# Mutating a nanobody against a Bacillaceae DUF3231 protein

The surface this nanobody covers, on a DUF3231 domain-containing protein from Bacillaceae, is made of helices and adjoining loops. It mixes hydrophobic side chains, including a tryptophan, with acidic, basic and neutral polar ones.

The target sequence, possibly one domain of the protein: MCNKNDEKNTISSSELGTLWLTYQEKTLILRVLEYFIAKADDQHAMNIMGGCWQELDHYVMQMEKIFESEGAAIPKGFTKKDVHLEAPKLYDNGFDIMFLRILKEVSCTSYKFNCLKL

The starting nanobody (VHH): ELQLVESGGGLVQAGGSLTVSCAASGFTLSDYYAGWSRQAPGKERELVAMILYFGYKKYADTVEGRFTISRDNAKNTLYLQMNSLKPEDTAMYYCVAVDRDRRAFKVEYYDYWGQGTQVTVSG

In silico complex, binder last:
Amino acid sequence: MCNKNDEKNTISSSELGTLWLTYQEKTLILRVLEYFIAKADDQHAMNIMGGCWQELDHYVMQMEKIFESEGAAIPKGFTKKDVHLEAPKLYDNGFDIMFLRILKEVSCTSYKFNCLKL
Amino acid sequence: ELQLVESGGGLVQAGGSLTVSCAASGFTLSDYYAGWSRQAPGKERELVAMILYFGYKKYADTVEGRFTISRDNAKNTLYLQMNSLKPEDTAMYYCVAVDRDRRAFKVEYYDYWGQGTQVTVSG
């Protein structure tokens, strides 16, 4: 998110590149979550993953707003066409939750928007 | 031509139940985020329930636990089962759909709307 005190301020090409990479990562995770939710065996797991999906979708929406405010095209990212939800479940019980737990730990340390001065 | 046609509205006593349905034609409903929005007289439209193309369901806080959204892909039909109805649930109920590539949780993103079916809860 760019700072509130300068409407004409643009982020550097390096910062925009970082935002682009983050957008790819987060849209990829959304598609993985959609597949996990489509294949979920119980309602509790589905609710947890659904909550994660909503939080992440909100982050993606914020990134899209930043691209628009900078006059940049919103990247394509990963879309619903990149995943076949009809494919059979390819993992054992518990893999989906463990995958998300590990991913949350790694991803939380890299979730920064650097639209301020560098 | 893309169409959404609601049916099943009517008058029901408080505490009662009602099911509304929405038949989709001209497109495959499961390719879209699909749901129900309602508008009571003098109030803004509000999202009631949404089912996302990957199966996640979201409800407004005011109806959670009482309403159930479902989709029958073979009939290309969306349902809303409304239980424990209250006079506050009185509204015109609209079937809505949003392209899977758009954000589904805001009213301004709804691409398609039905004509609505009136639900009136007395008592």

All structures and effects on binding here are a computer model's plausible guesses, not measurements. Residues are numbered sequentially along each chain, not by an antibody scheme.

At the start, two of the nanobody's binding loops make most of the contacts. In CDR2, Leu52, Tyr53, Phe54, Tyr56 and Lys58 cover the area around target Glu34, Trp53 and Gln54. In CDR3, Asp99, Arg100 and Asp101 gather at target Lys80, Arg103 forms salt bridges with target Asp57 and Glu64, and Phe105 rests on target Trp53.

## Design 1: p.Phe54Trp

With p.Phe54Trp in CDR2, the nanobody is far less likely to bind, by the model. Phenylalanine sits against target Glu34, Ile37 and Trp53, whereas the mutant cannot be placed reliably. The double ring may be too large for this site, and the starting design stays.

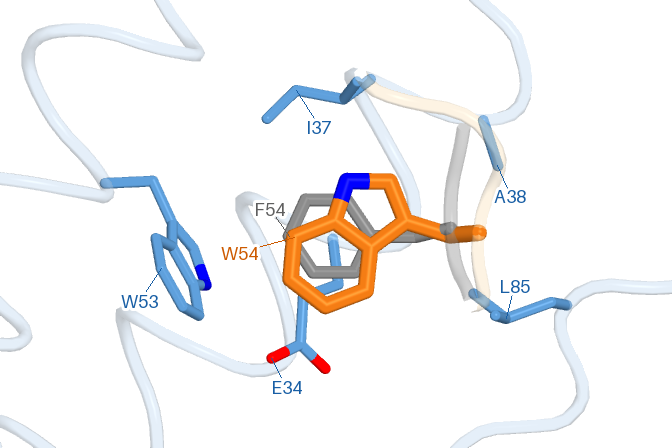
The p.Phe54Trp site, with the old side chain gray, the new one orange, and target Glu34, Ile37, Ala38, Trp53 and Leu85 blue. Here and below, any dashes link polar atoms that lie close in one sampled model; the text counts only contacts that most of the models share.

## Design 2: p.Asp31Tyr

The CDR1 mutation p.Asp31Tyr leaves the predicted chance of binding about the same and is not kept. Both side chains only graze target Lys80, which probably explains why such different chemistry matters so little.

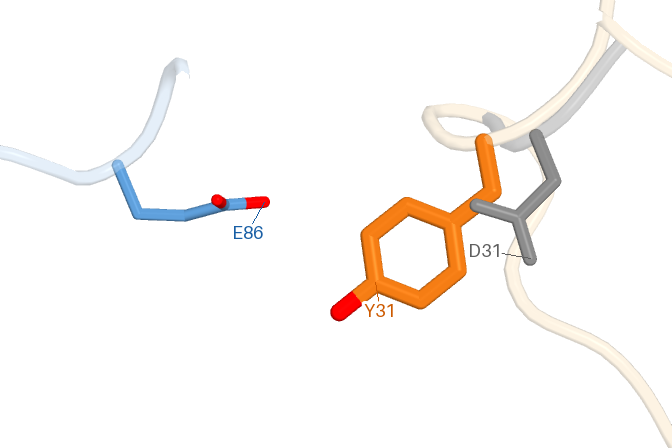
The p.Asp31Tyr site with target Glu86.

## Design 3: p.Tyr53Arg

By the model, p.Tyr53Arg in CDR2 makes binding neither more nor less likely. Tyrosine hydrogen-bonds to target Glu34 and lies against it, Lys80 and Leu85. Arginine forms a salt bridge with Glu34 and still meets Lys80, but loses Leu85 and approaches the positive target Arg31. Gains and costs may cancel, and tyrosine stays.

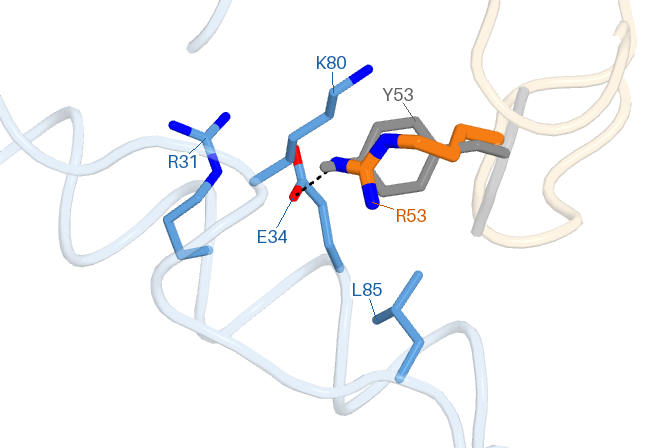
The p.Tyr53Arg site with target Arg31, Glu34, Lys80 and Leu85.

## Design 4: p.Arg100Pro

With p.Arg100Pro in CDR3, the model finds binding more likely. Arginine holds a positive charge beside target Lys80. Proline keeps the contact without the charge, although binder Asp99 loses its salt bridge to that lysine. Relief of repulsion may help, as may proline's restriction of the backbone. This becomes the best design so far.

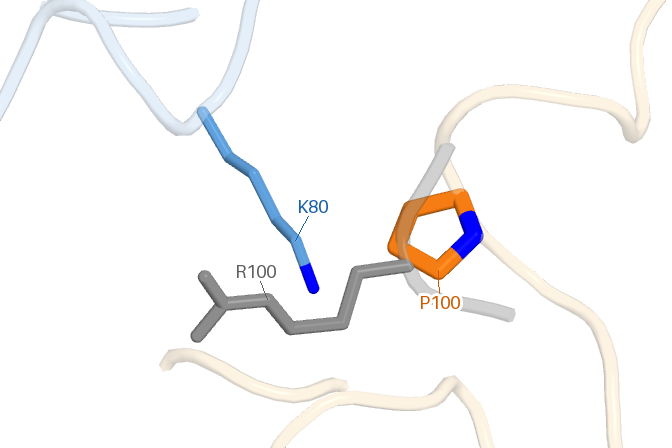
The p.Arg100Pro site with target Lys80.

## Design 5: p.Tyr33His

The CDR1 mutation p.Tyr33His makes the nanobody more likely to bind, by the model, and is carried forward. Tyrosine presses on target Trp53, which the smaller histidine only brushes. Meanwhile binder Asp101 gains a hydrogen bond to the backbone of target Lys80, so the benefit may be indirect.

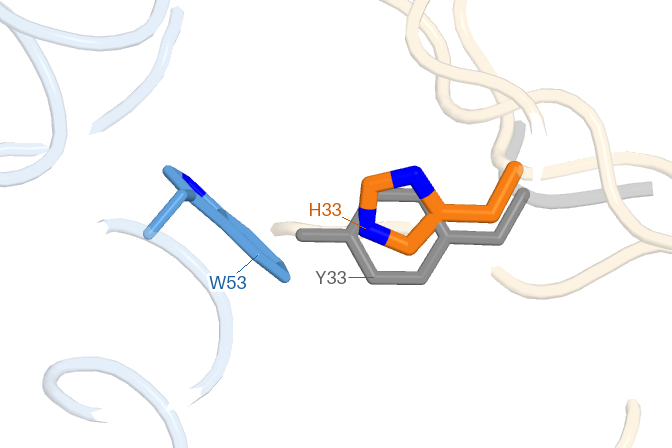
The p.Tyr33His site with target Trp53.

## Design 6: p.Tyr53His

Binding is predicted to be less likely after p.Tyr53His in CDR2, so tyrosine stays. Histidine loses the hydrogen bond to target Glu34 and scarcely reaches Glu34, Lys80 or Leu85. Since arginine is tolerated, this position seems to need a side chain long enough to bond with the glutamate.

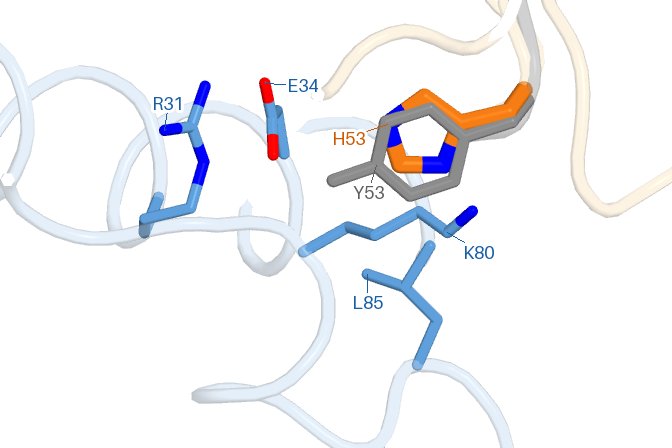
The p.Tyr53His site with target Arg31, Glu34, Lys80 and Leu85.

## Design 7: p.Leu52Pro

A nanobody with p.Leu52Pro in CDR2 is less likely to bind in the model, and is set aside. Both residues contact target Trp53, but the binder shifts on the target. Proline lacks a backbone NH and may distort the loop that presents binder Tyr53 and Phe54.

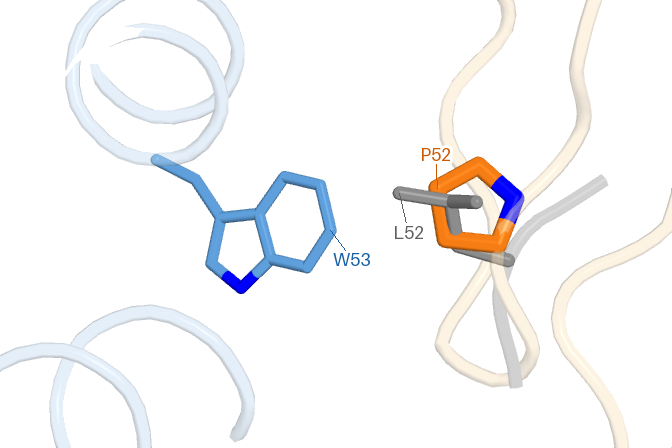
The p.Leu52Pro site with target Trp53.

## Design 8: p.Phe105Arg

By the model, p.Phe105Arg in CDR3 makes binding more likely, giving a new best design so far. Phenylalanine by now lies against target Ile74, while arginine finds no lasting partner. The binder repositions: its Asp101 loses the hydrogen bond to target Lys80, and its Arg102 gains salt bridges with target Asp57 and Glu64 and contact with Met61. The benefit plausibly comes from this neighbour meeting the acidic patch.

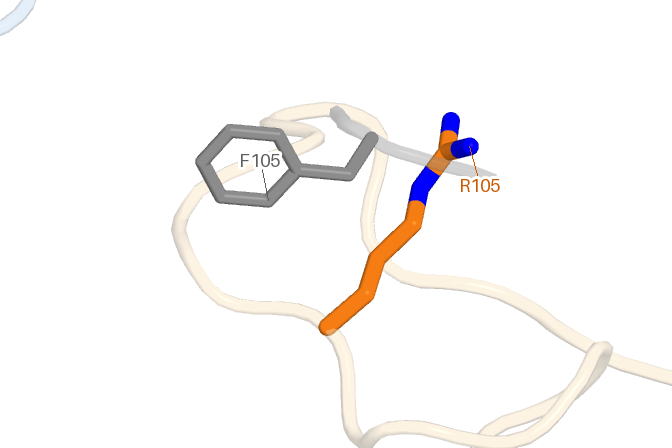
The p.Phe105Arg site, with the old binder laid onto the new pose and no target residue near enough to draw.

## Design 9: p.Arg103Tyr

The CDR3 mutation p.Arg103Tyr lowers the predicted likelihood of binding and is dropped. Arg103 at this stage rests on target Ile74 and hydrogen-bonds to the backbone of Pro75, whereas tyrosine makes no stable contact. The binder shifts, and its Arg102 loses target Asp57, Met61 and Glu64. New contacts from binder Asp101 to target Lys80, and binder Arg105 to target Glu64, apparently do not compensate.

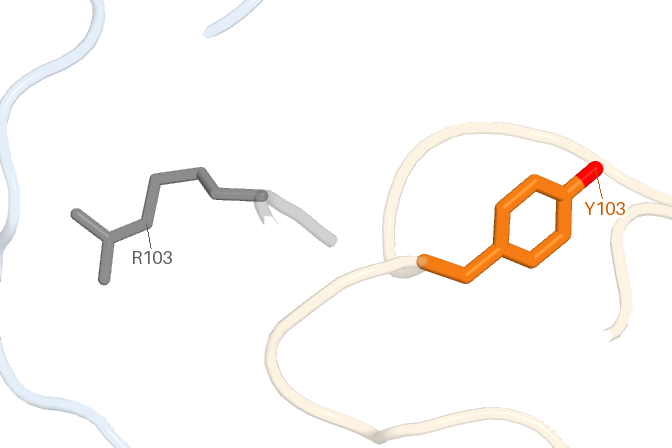
The p.Arg103Tyr site, with the old binder laid onto the new pose and no target residue near enough to draw.

## Design 10: p.Leu29Ile

With p.Leu29Ile in CDR1, the modelled nanobody is about as likely to bind as the best design so far. Neither of these similar side chains consistently reaches the target, and leucine stays.

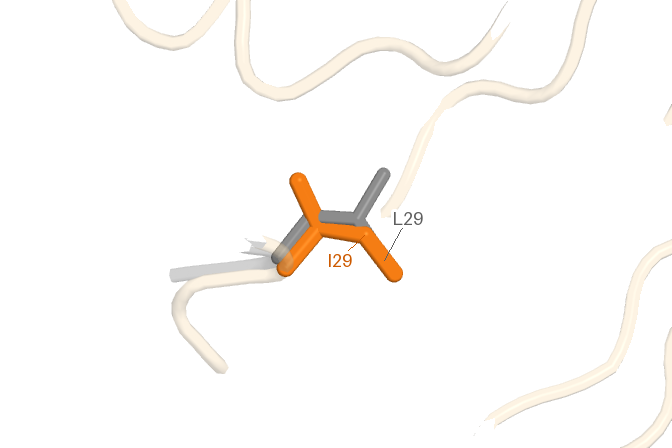
The p.Leu29Ile site, with no target residue near enough to draw.

## Design 11: p.Phe54Leu

The model makes binding far less likely with p.Phe54Leu in CDR2, and the mutation is discarded. Packing against target Glu34, Ile37 and Trp53 gives way to a complex with no dependable arrangement. Leucine is hydrophobic but smaller and not flat, suggesting that hydrophobicity alone is insufficient.

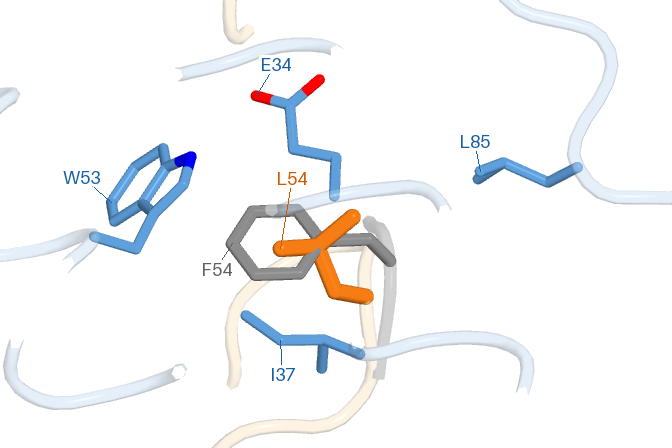
The p.Phe54Leu site with target Glu34, Ile37, Trp53 and Leu85.

## Design 12: p.Phe54Tyr

After p.Phe54Tyr in CDR2, binding is predicted to be far less likely, so phenylalanine stays. Both rings meet target Glu34, Ile37 and Trp53, so the contacts do not explain the drop. Perhaps the added hydroxyl is crowded or poorly solvated.

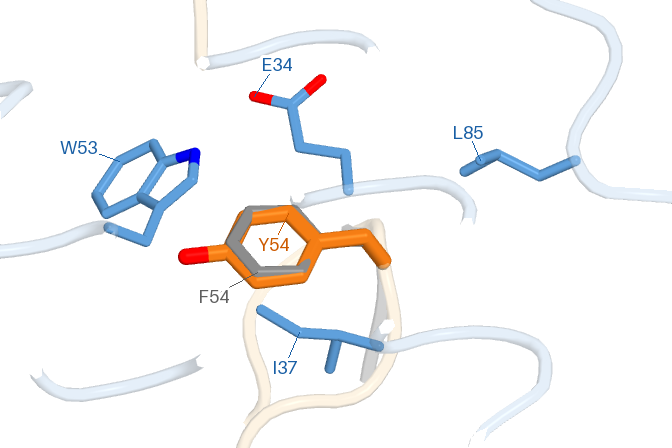
The p.Phe54Tyr site with target Glu34, Ile37, Trp53 and Leu85.

## Design 13: p.Pro100Leu

The CDR3 mutation p.Pro100Leu leaves the nanobody less likely to bind, by the model. Leucine makes fuller contact with target Lys80, which proline now only skims. However, binder Arg102 loses target Met61 and Glu64, and binder Arg103 loses target Ile74. Proline is retained, and its value may lie in shaping the loop for those arginines.

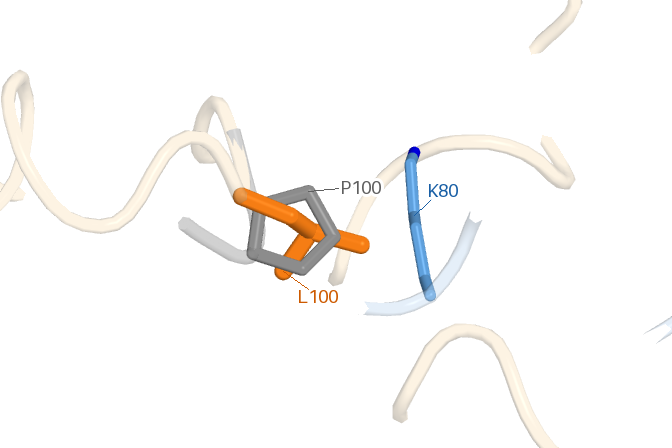
The p.Pro100Leu site with target Lys80.

## Design 14: p.Tyr56Phe

The computed chance of binding is essentially unchanged by p.Tyr56Phe in CDR2, which is not adopted. The ring still covers target Gly50 and Gln54, but the hydrogen bond to Gln54 and the contact with Met46 disappear. The hydroxyl therefore seems dispensable.

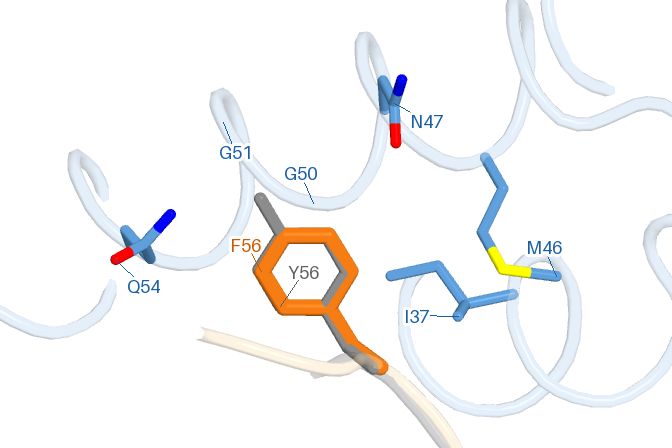
The p.Tyr56Phe site with target residues including Met46, Gly50 and Gln54.

## Design 15: p.Arg103Ser

With p.Arg103Ser in CDR3, binding is less likely in the model, and arginine stays. The short serine gives up target Ile74 and Pro75. Binder Arg105 gains a salt bridge to target Asp57, but binder Arg102 again loses Asp57, Met61 and Glu64. Both replacements of Arg103 suggest that it helps hold its neighbour in place.

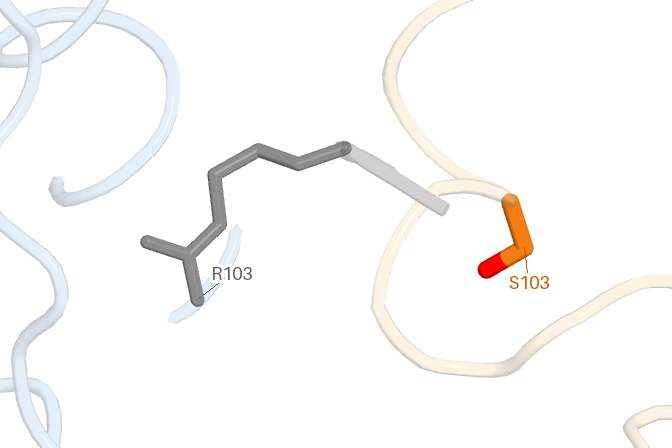
The p.Arg103Ser site, with the old binder laid onto the new pose and no target residue near enough to draw.

## Design 16: p.Phe54Lys

A nanobody carrying p.Phe54Lys in CDR2 is far less likely to bind, by the model, and is set aside. Phenylalanine nestles against target Glu34, Ile37 and Trp53, but the mutant has no trustworthy placement. Despite the nearby glutamate, a flexible, charged chain probably cannot replace the ring.

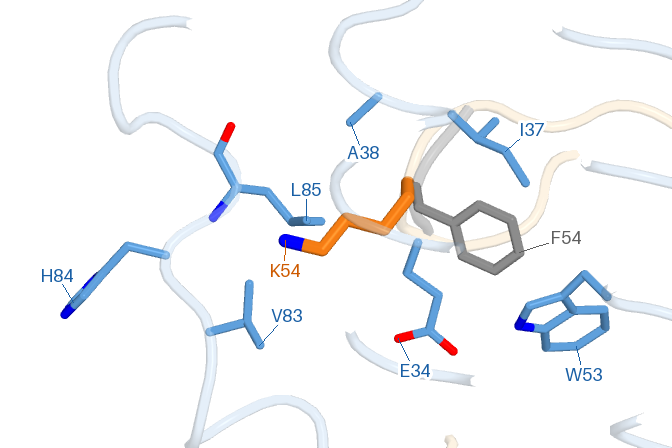
The p.Phe54Lys variant laid onto the earlier design's pose, with target residues including Glu34, Ile37 and Trp53.

## Design 17: p.Tyr56Arg

By the model, p.Tyr56Arg in CDR2 makes binding less likely, and it is not kept. Arginine retains contact with target Gly50 and a hydrogen bond to Gln54, but loses the packing against Met46 and Gln54. Binder Lys58 also stops leaning on target Gln54. Since phenylalanine is tolerated, the flat ring appears to matter more than the hydrogen bond.

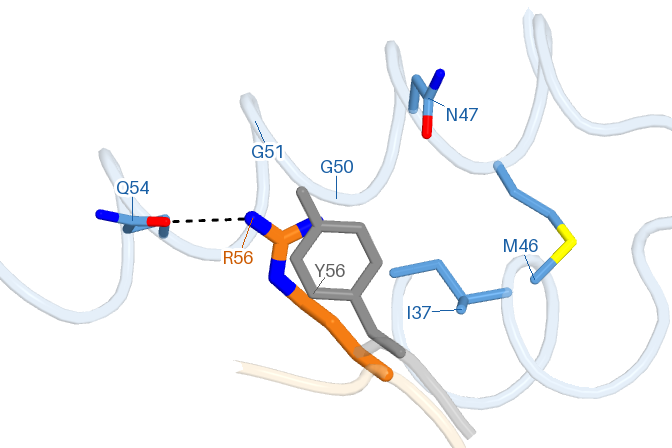
The p.Tyr56Arg site with target residues including Met46, Gly50 and Gln54.

## The final design and what the target favors

The best design overall is design 8, combining p.Tyr33His, p.Arg100Pro and p.Phe105Arg. By the model it is far more likely to bind than the start, though confidence in its predicted interface is only moderate.

Its sequence: ELQLVESGGGLVQAGGSLTVSCAASGFTLSDYHAGWSRQAPGKERELVAMILYFGYKKYADTVEGRFTISRDNAKNTLYLQMNSLKPEDTAMYYCVAVDPDRRARKVEYYDYWGQGTQVTVSG

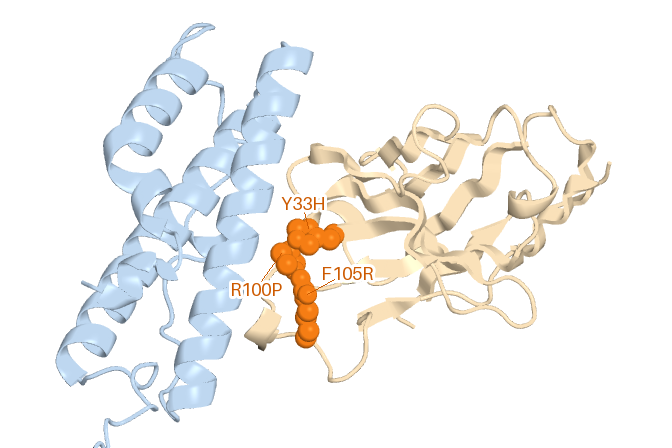
The whole final complex, with the target pale blue, the binder pale orange and the side chains that differ from the start as orange spheres.

In CDR2, the predictions most strongly favor phenylalanine at binder position 54, against target Glu34, Ile37 and Trp53. They also favor leucine at 52, a long hydrogen-bond donor at 53 that reaches target Glu34, and an aromatic ring at 56 over target Gly50 and Gln54.

In CDR3, they favor Arg102 facing target Asp57 and Glu64, with Arg103 against target Ile74 and Pro75. Binder Pro100 and Arg105, like His33 in CDR1, are preferred despite little direct contact, probably for how they position other residues.

The changes to avoid are replacing binder Phe54, even with tyrosine, and introducing proline at 52, histidine at 53, arginine at 56, or CDR3 mutations that draw Arg102 away from the acidic patch.